# Tuning an antibody Fv against a gamma-butyrobetaine hydroxylase-like domain

The target was a bacterial gamma-butyrobetaine hydroxylase-like N-terminal domain-containing protein, possibly just one domain of it. The site consisted mostly of strands and their adjoining loops, mixing hydrophobic and charged side chains.

Target sequence: MENHVSVVTDHPIVINTLRPTGIRQIGENVLGITWNDGHESRYPVKALREACECAVCIDEWSGEKRIEPGAIPEDVHPLEINPVGLYGIRIDWSDGHNSGIYTFPHIRSLCACLTCSGCK

Starting Fv: VH: QVQLVQSGAEVKKPGASVKVSCKASGYTFTRHSMHWVRQAPGQGLEWVGWISGHSGNTFYAQKFRGRVTMTRDTSISTAYMELSRLRSDDTAVYYCARPPGPSVWSSNSFDPWGRGTLVTVSS VL: QAVLTQPPSVSGAPGQRVTISCTGSSSNIGGGYYVHWYQQLPGTAPKLLIYENDERPSGVPDRFSGSKSGTSASLAITGLQAEDEADYYCQSFDDSLDATVFGGGTQLTVL

A model of the two together, with the target as the first chain:
């Protein structure tokens, strides 16, 4: 039996940077994102607002939410969506909140589809 | 029903400026951006840029930077495009067009379009 | 000149099928960006015909269809009718230009 000693080369795996190819409102309360890997994500907008990780919303040290249950209006919705560098978006919300950046990996991780839920 | 109503045709001399208006109705103006697209006679569609209904932020195609200014007035749901230092090859129909939702940089379709404003630049 | 390349003209007889190609590159269609199609009847504004590669807005007959593969897209029209005589434009986004881009347009003649 031949002993095969393989050398594991630590190549930098060039992963295409995850990037939205389309962002749109699908319904009154659903934001849709298509991605450069062909995946489609759909987000209830209130859930996306509740997932904000800025310092106003999240204690930086504990990671716990600072927002009281029910503090976010039921009818909260995006007013504007702006790119942040090549790595994320900032959403200006109807409740006045605009300090949070959603990185593309973070917002992708919020997708509730079977494929993405299995990868969490 | 969503409608985009544009100002009437304009005739201008080279070197002048023109300001085209686009009045929106049937939707929340501040939740959408507005794009401008032009079409010279017998030619194809050419994207000019966009303005956010919410913030008034703008982005212009490189060809028009320094000559185009887009503004809006949220109190009357109206977007404007002003093109300065006009030349004969600016003769075109200028359309306003609305993308879906609040996205300002993604691959969006346009629905609806205004009926267009003919700007003729002649000496 | 146009970032997206379309044939300048196509023609067909009533009842036939025609296709209109839209050829891009890796910075637009090949990068995963949507393709949209517009019909422009003479003297009118463009009208959205197909969005997000293959979706039809309400009121567009199912004899219009779109597809996308690799760096190219195609609009197909079956059961060609006289009223289909128009100019057709594809549209996408180009991430190297950070801009909306259109095809050069295709004039469809119904013989």
């Amino acid at each position: 039996m031949e002993n095969h000693v393989s050398v594991v080369t630590d190549h930098p795996i060039v992963i295409n940077t995850l990037r939205p190819t389309g962002i749109r409102q699908i319904g009154e309360n659903v934001l849709g994102i298509t991605w450069n890997d062909g995946h489609e994500s759909r987000y209830p907008v209130k859930a996306l607002r509740e997932a904000c990780e800025c310092a106003v919303c999240i204690d930086e040290w504990s990671g716990e939410k600072r927002i009281e249950p029910g503090a976010i209006p039921e009818d909260v919705h995006p007013l504007e969506i702006n790119p942040v560098g090549l790595y994320g978006i900032r959403i200006d919300w109807s409740d006045g909140h605009n300090s949070g950046i959603y990185t593309f990996p973070h917002i992708r991780s919020l997708c509730a589809c079977l494929t993405c839920s299995g990868c969490k | 029903q969503v409608q985009l109503v544009q100002s009437g045709a304009e005739v201008k001399k080279p070197g002048a400026s023109v300001k085209v208006s686009c009045k929106a109705s049937g939707y929340t103006f501040t939740r959408h951006s507005m794009h401008w697209v032009r079409q010279a006679p017998g030619q194809g569609l050419e994207w000019v840029g966009w303005i956010s209904g919410h913030s008034g932020n703008t982005f212009y195609a490189q060809k028009f930077r320094g000559r185009v200014t887009m503004t809006r007035d949220t109190s009357i749901s109206t977007a404007y495009m002003e093109l300065s230092r006009l030349r004969s090859d600016d003769t075109a129909v200028y359309y306003c067009a609305r993308p879906p939702g609040p996205s300002v940089w993604s691959s969006n379709s346009f629905d609806p379009w205004g009926r267009g404003t003919l700007v003729t630049v002649s000496s | 000149q146009a970032v997206l390349t379309q044939p300048p003209s196509v023609s067909g007889a009533p009842g036939q099928r025609v296709t209109i190609s839209c050829t891009g590159s890796s910075s637009n269609i090949g990068g995963g960006y949507y393709v949209h199609w517009y019909q422009q009847l003479p003297g009118t504004a463009p009208k959205l015909l197909i969005y997000e590669n293959d979706e039809r807005p309400s009121g567009v007959p199912d004899r219009f269809s779109g597809s996308k593969s690799g760096t190219s897209a195609s609009l197909a029209i079956t059961g060609l009718q006289a009223e289909d005589e128009a100019d057709y434009y594809c549209q996408s986004f180009d991430d190297s230009l950070d801009a909306t881009v259109f095809g050069g347009g295709t004039q469809l003649t119904v013989l």

All structures and binding effects here were computed, not measured. Numbering is sequential along each chain rather than by an antibody scheme. Binder residues are labelled VH or VL, and unlabelled residues belong to the target. Each round was compared with its parent, the best design up to that point.

## Round 1: VH N57Y and VL E52Q

VH N57Y with VL E52Q was predicted to weaken binding. These edits put an aromatic ring in CDR-H2 and removed a negative charge from CDR-L2. Neither the starting Fv nor the variant could be placed reliably on the target, so contacts offered no explanation. The starting Fv remained the parent.

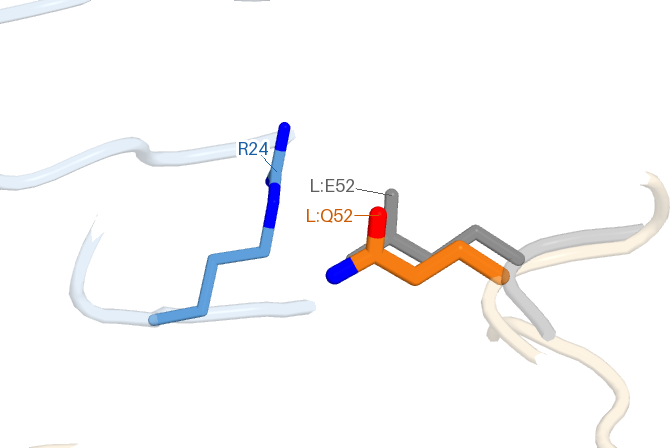
VL E52Q beside target R24, with the old side chain gray, the new one orange and the target residue blue. Here and below, any dashes link polar atoms that lie close in one sampled model; some don't hold up in repeat predictions, and the text doesn't count them.

## Round 2: VL G32E/Y34L

The predicted effect of VL G32E/Y34L was positive, and both CDR-L1 edits were kept. The Fv now had a credible binding mode, with VL E32 against N36 and VL L34 against T34. Replacing glycine may have steadied the loop, or the smaller leucine may have fitted more easily, but there were no reliable earlier contacts for comparison.

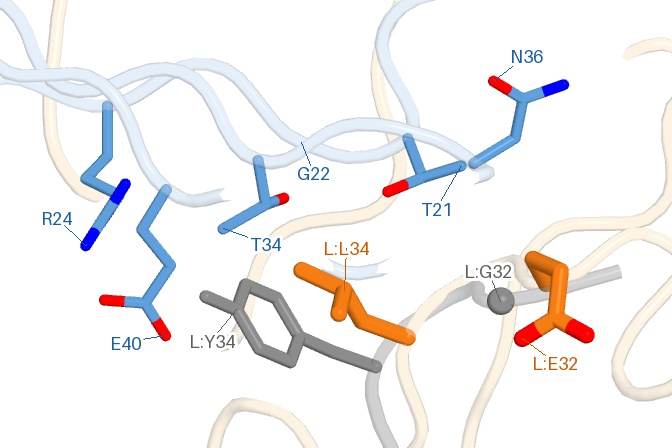
VL G32E/Y34L with target T21, T34 and N36.

## Round 3: VH H54A/S106D

VH H54A/S106D was predicted to weaken binding sharply and was dropped. In the parent, VH H54 in CDR-H2 rested on L79, while VH S106 in CDR-H3 touched G22 and hydrogen-bonded to the I23 backbone. The variant's placement was uncertain. Losing the ring and bringing a carboxylate close to backbone were both plausible costs.

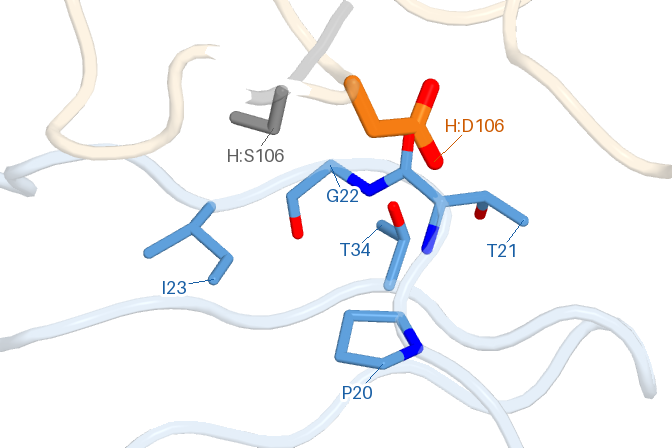
VH S106D, overlaid on the parent's pose, near target P20 through I23.

## Round 4: VH R31K/S103L

For VH R31K/S103L, the predicted effect was negative, so the parent stood. VH R31 in CDR-H1 had contacted H77 and hydrogen-bonded to the E28 backbone, and VH S103 in CDR-H3 had only grazed I23 and I81. Lysine may not have reproduced arginine's hydrogen bonding, though the variant gave no dependable structure to check.

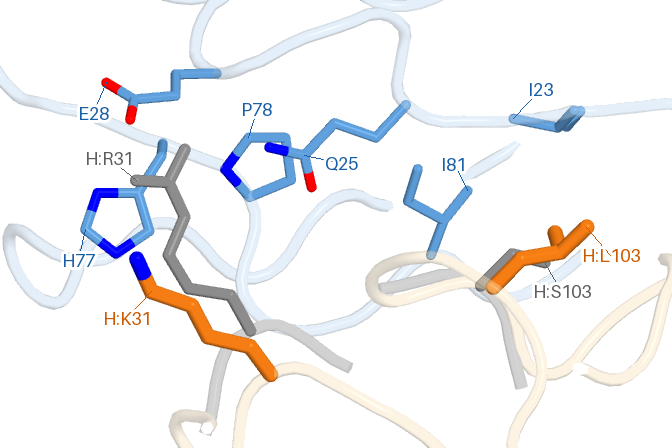
VH R31K/S103L with target I23, E28, H77 and I81.

## Round 5: VH P102L/S106I

VH P102L/S106I was predicted to strengthen binding greatly and became the parent. In CDR-H3, VH L102 kept proline's contacts with P78 through I81 and also reached R24 and Q25. VH I106 traded serine's hydrogen bond for packing along P20 through I23.

Meanwhile, VH S103 gained contact with E80 and backbone-to-backbone hydrogen bonds with L79 and I81. VH P100 let go of R24 and Q25, and VL L34 eased off T34. Removing proline may have freed the loop to pair with the target strand, though neither edit was tested alone.

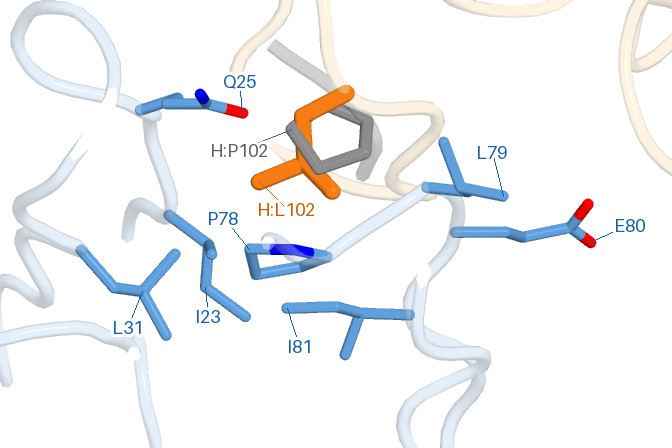
VH P102L among target Q25 and P78 through I81.

## Round 6: VH L102G/W105Y

VH L102G/W105Y had a negative predicted effect and was discarded. Glycine merely brushed the surface that leucine had covered. VH W105 had spanned P20, I23, I81, N82, P83 and I89, whereas tyrosine held only P83. The VH S103 backbone bonds also disappeared. Despite some gains elsewhere, the smaller side chains apparently left CDR-H3 poorly anchored.

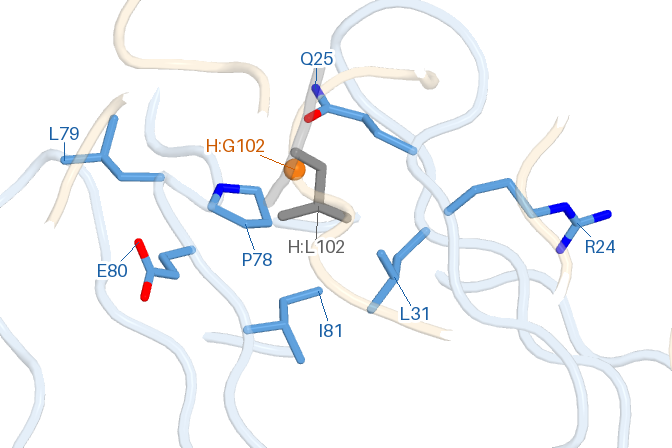
VH L102G with target R24, Q25, P78 and I81.

## Round 7: VH I106W and VL E32H

Combining VH I106W with VL E32H was predicted to weaken binding substantially, and neither was kept. Tryptophan lost G22, and VH S103 lost its strand pairing, suggesting that the bulky ring displaced the loop. VL H32 retained the backbone hydrogen bond to T21, but its packing shifted from T21 and N36 to N36, D37 and G38.

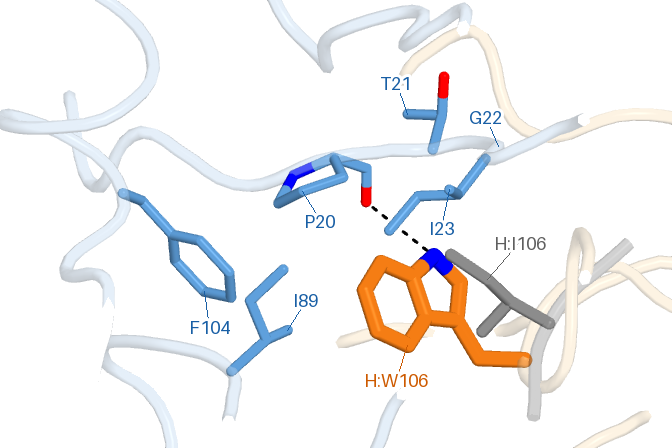
VH I106W with target P20 through I23, I89 and F104.

## Round 8: VH V104I/S107E

The prediction for VH V104I/S107E was negative, leaving the parent in place. Isoleucine met the same I23 and I81 as valine. VH S107 had hydrogen-bonded to the T21 backbone, whereas the longer glutamate found no stable partner. VH I106 also lost G22, and a new bond from VH N108 to the I23 backbone seemingly did not compensate.

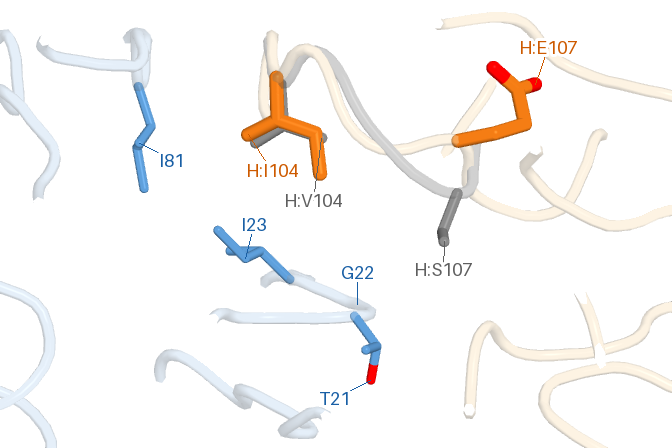
VH V104I/S107E near target T21, G22, I23 and I81.

## Round 9: VH I106L and VL Y33D

VH I106L plus VL Y33D had a strongly negative predicted effect and was rejected. No trustworthy binding mode remained. VL Y33 in CDR-L1 had lain against R19 and T21 and hydrogen-bonded to R19. Aspartate complemented arginine's charge but probably lacked the ring's reach and surface. Leucine's different branching at VH 106 may also have mattered.

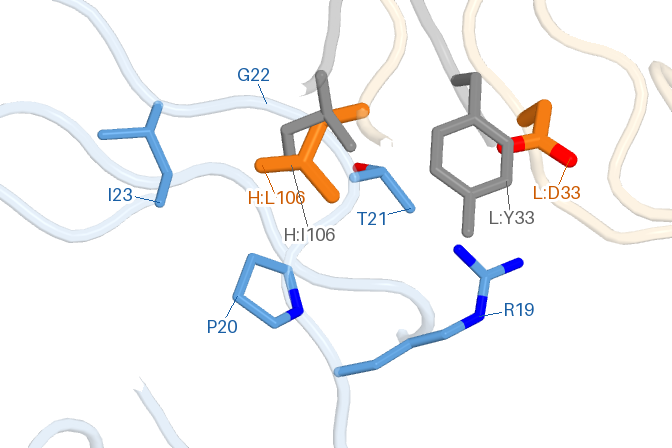
VH I106L and VL Y33D along target R19 through I23.

## Round 10: VH S103Y and VL L34Y

VH S103Y with the reversion VL L34Y was predicted to weaken binding markedly, so the parent stayed. VH Y103 still touched E80 but lost the backbone bonds to L79 and I81, perhaps because its ring prevented a close approach. VL Y34 made fuller contact with G22 and T34 than leucine and hydrogen-bonded to R24, yet those gains did not rescue the pair.

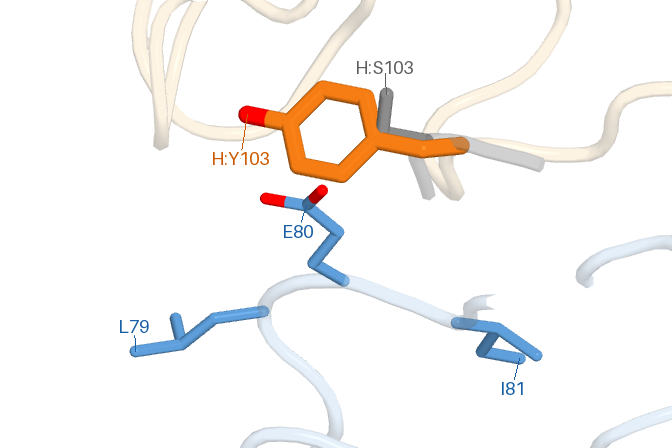
VH S103Y beside target L79, E80 and I81.

## Round 11: VH L102K/W105M

A large negative effect was predicted for VH L102K/W105M, which was set aside. Of leucine's partners, lysine kept only Q25, and methionine reduced tryptophan's broad footprint to a glancing contact with P83. The strand pairing was lost too. Flexible side chains, one of them charged, seemed poor substitutes on this largely nonpolar surface.

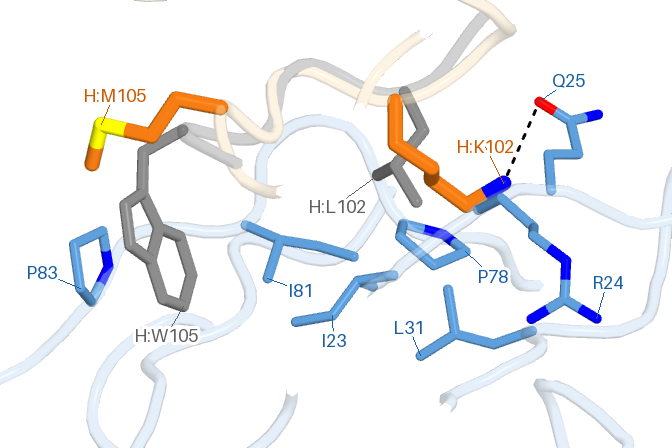
VH L102K/W105M with target Q25, P78, I81 and P83.

## Round 12: VH W105Y and VL E32G

VH W105Y with the reversion VL E32G was predicted to weaken binding and was not adopted. Tyrosine now kept all of tryptophan's partners except P20, hinting that its wider losses in round 6 depended on VH L102G. VL G32 preserved the backbone bond to T21 but, lacking a side chain, gave up packing against T21 and N36.

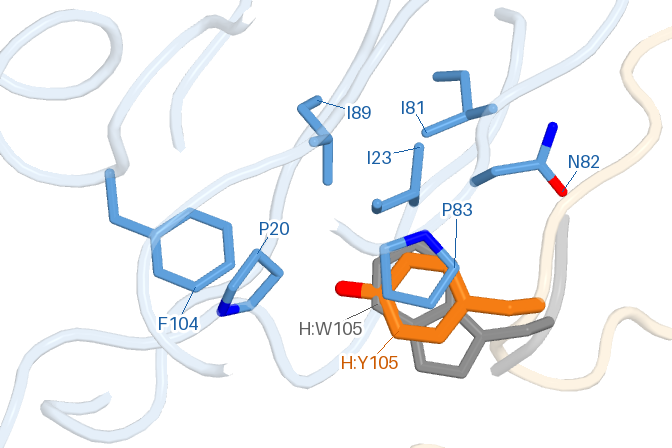
VH W105Y among target P20, I23, I81, P83 and I89.

## Round 13: VH S52G/I106Q

The predicted effect of VH S52G/I106Q was strongly negative, and the parent was retained. Glycine removed the CDR-H2 hydroxyl that had bonded to E80. Glutamine hydrogen-bonded to the P20 backbone but packed only against T21, apparently a poor exchange for isoleucine's nonpolar coverage. VH L102 and VH S103 both lost their hold on L79.

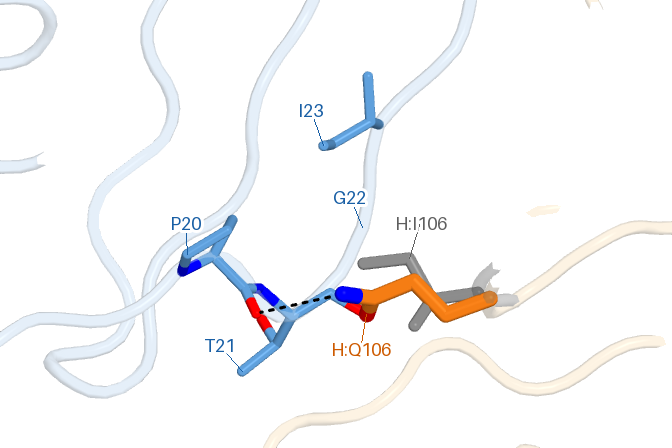
VH I106Q alongside target P20 through I23.

## Round 14: VH I106R and VL E32D

VH I106R together with VL E32D was predicted to weaken binding considerably and was dropped. Arginine gave up isoleucine's packing and sat near R19, where the like charges probably repelled. The shorter VL D32 kept N36 and its backbone bond to T21 but no longer packed against T21. Elsewhere, VH W105 lost I81 and VH S103 lost its bond to L79.

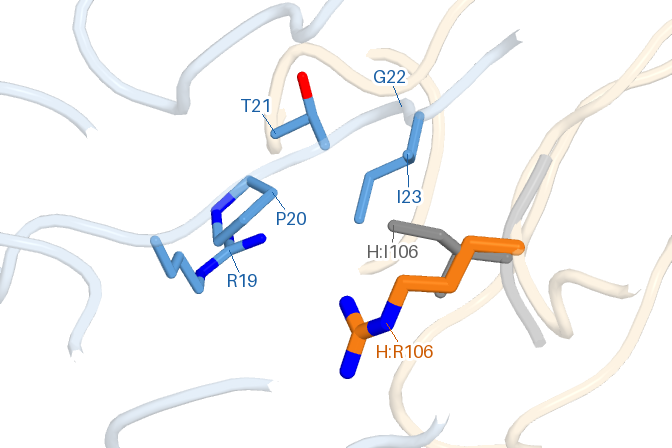
VH I106R near target R19 through I23.

## Round 15: VH S52T and VL E52Y

VH S52T with VL E52Y was predicted to strengthen binding, and both were kept. Threonine preserved the hydrogen bond to E80 and added packing there, plausibly through its extra methyl group, while VH S55 gained a backbone bond to E80. VL Y52 still lay against R24, and VL E55 took over the salt bridge that VL E52 had made. Either edit could have driven the gain.

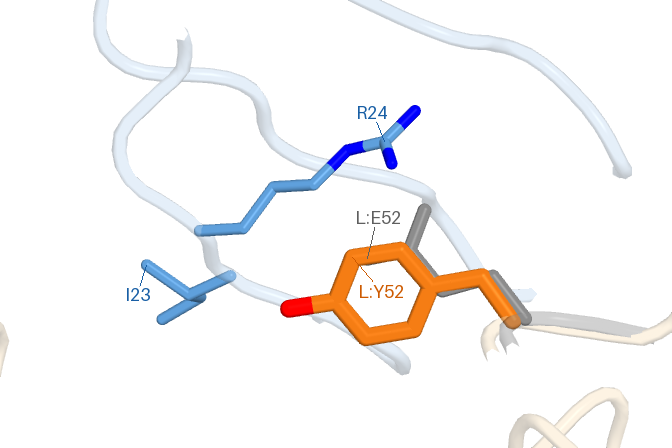
VL E52Y beside target I23 and R24.

## The best design and what the target favored

The round 15 design was best overall, with far stronger predicted binding than the start and a confidently modelled interface. It carried VH S52T/P102L/S106I and VL G32E/Y34L/E52Y.

Final Fv: VH: QVQLVQSGAEVKKPGASVKVSCKASGYTFTRHSMHWVRQAPGQGLEWVGWITGHSGNTFYAQKFRGRVTMTRDTSISTAYMELSRLRSDDTAVYYCARPPGLSVWISNSFDPWGRGTLVTVSS VL: QAVLTQPPSVSGAPGQRVTISCTGSSSNIGGEYLVHWYQQLPGTAPKLLIYYNDERPSGVPDRFSGSKSGTSASLAITGLQAEDEADYYCQSFDDSLDATVFGGGTQLTVL

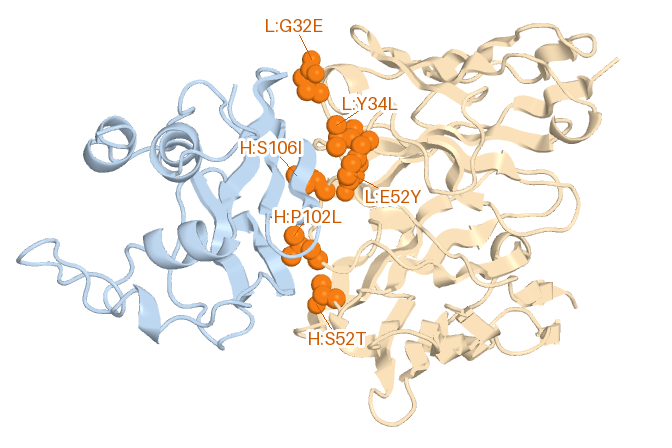
The whole final complex, with the target pale blue, the Fv pale orange and side chains that differ from the start as orange spheres.

Because edits always came in pairs, preferences at single positions remained inferences. The predictions favored a hydrophobic CDR-H3 core: leucine at VH 102 against P78 through I81, tryptophan at VH 105 across I23, I81, P83 and I89, and isoleucine at VH 106 along P20 through I23. Within that core, a small serine at VH 103 suited backbone pairing with L79 and I81.

Around the rim, they favored a hydroxyl at VH 52 for E80, serine at VH 107 for the target backbone, and glutamate at VL 32 near T21 and N36. Tyrosines at VL 33 and VL 52 lay against R19 and R24, with VL D95 and VL E55 supplying the respective salt bridges.

The predictions disfavored variants that shrank VH 102 or VH 105, enlarged VH 103, put charge at VH 102, or placed charged, polar or very bulky residues at VH 106. New contacts elsewhere never made up for a disrupted CDR-H3 strand pairing.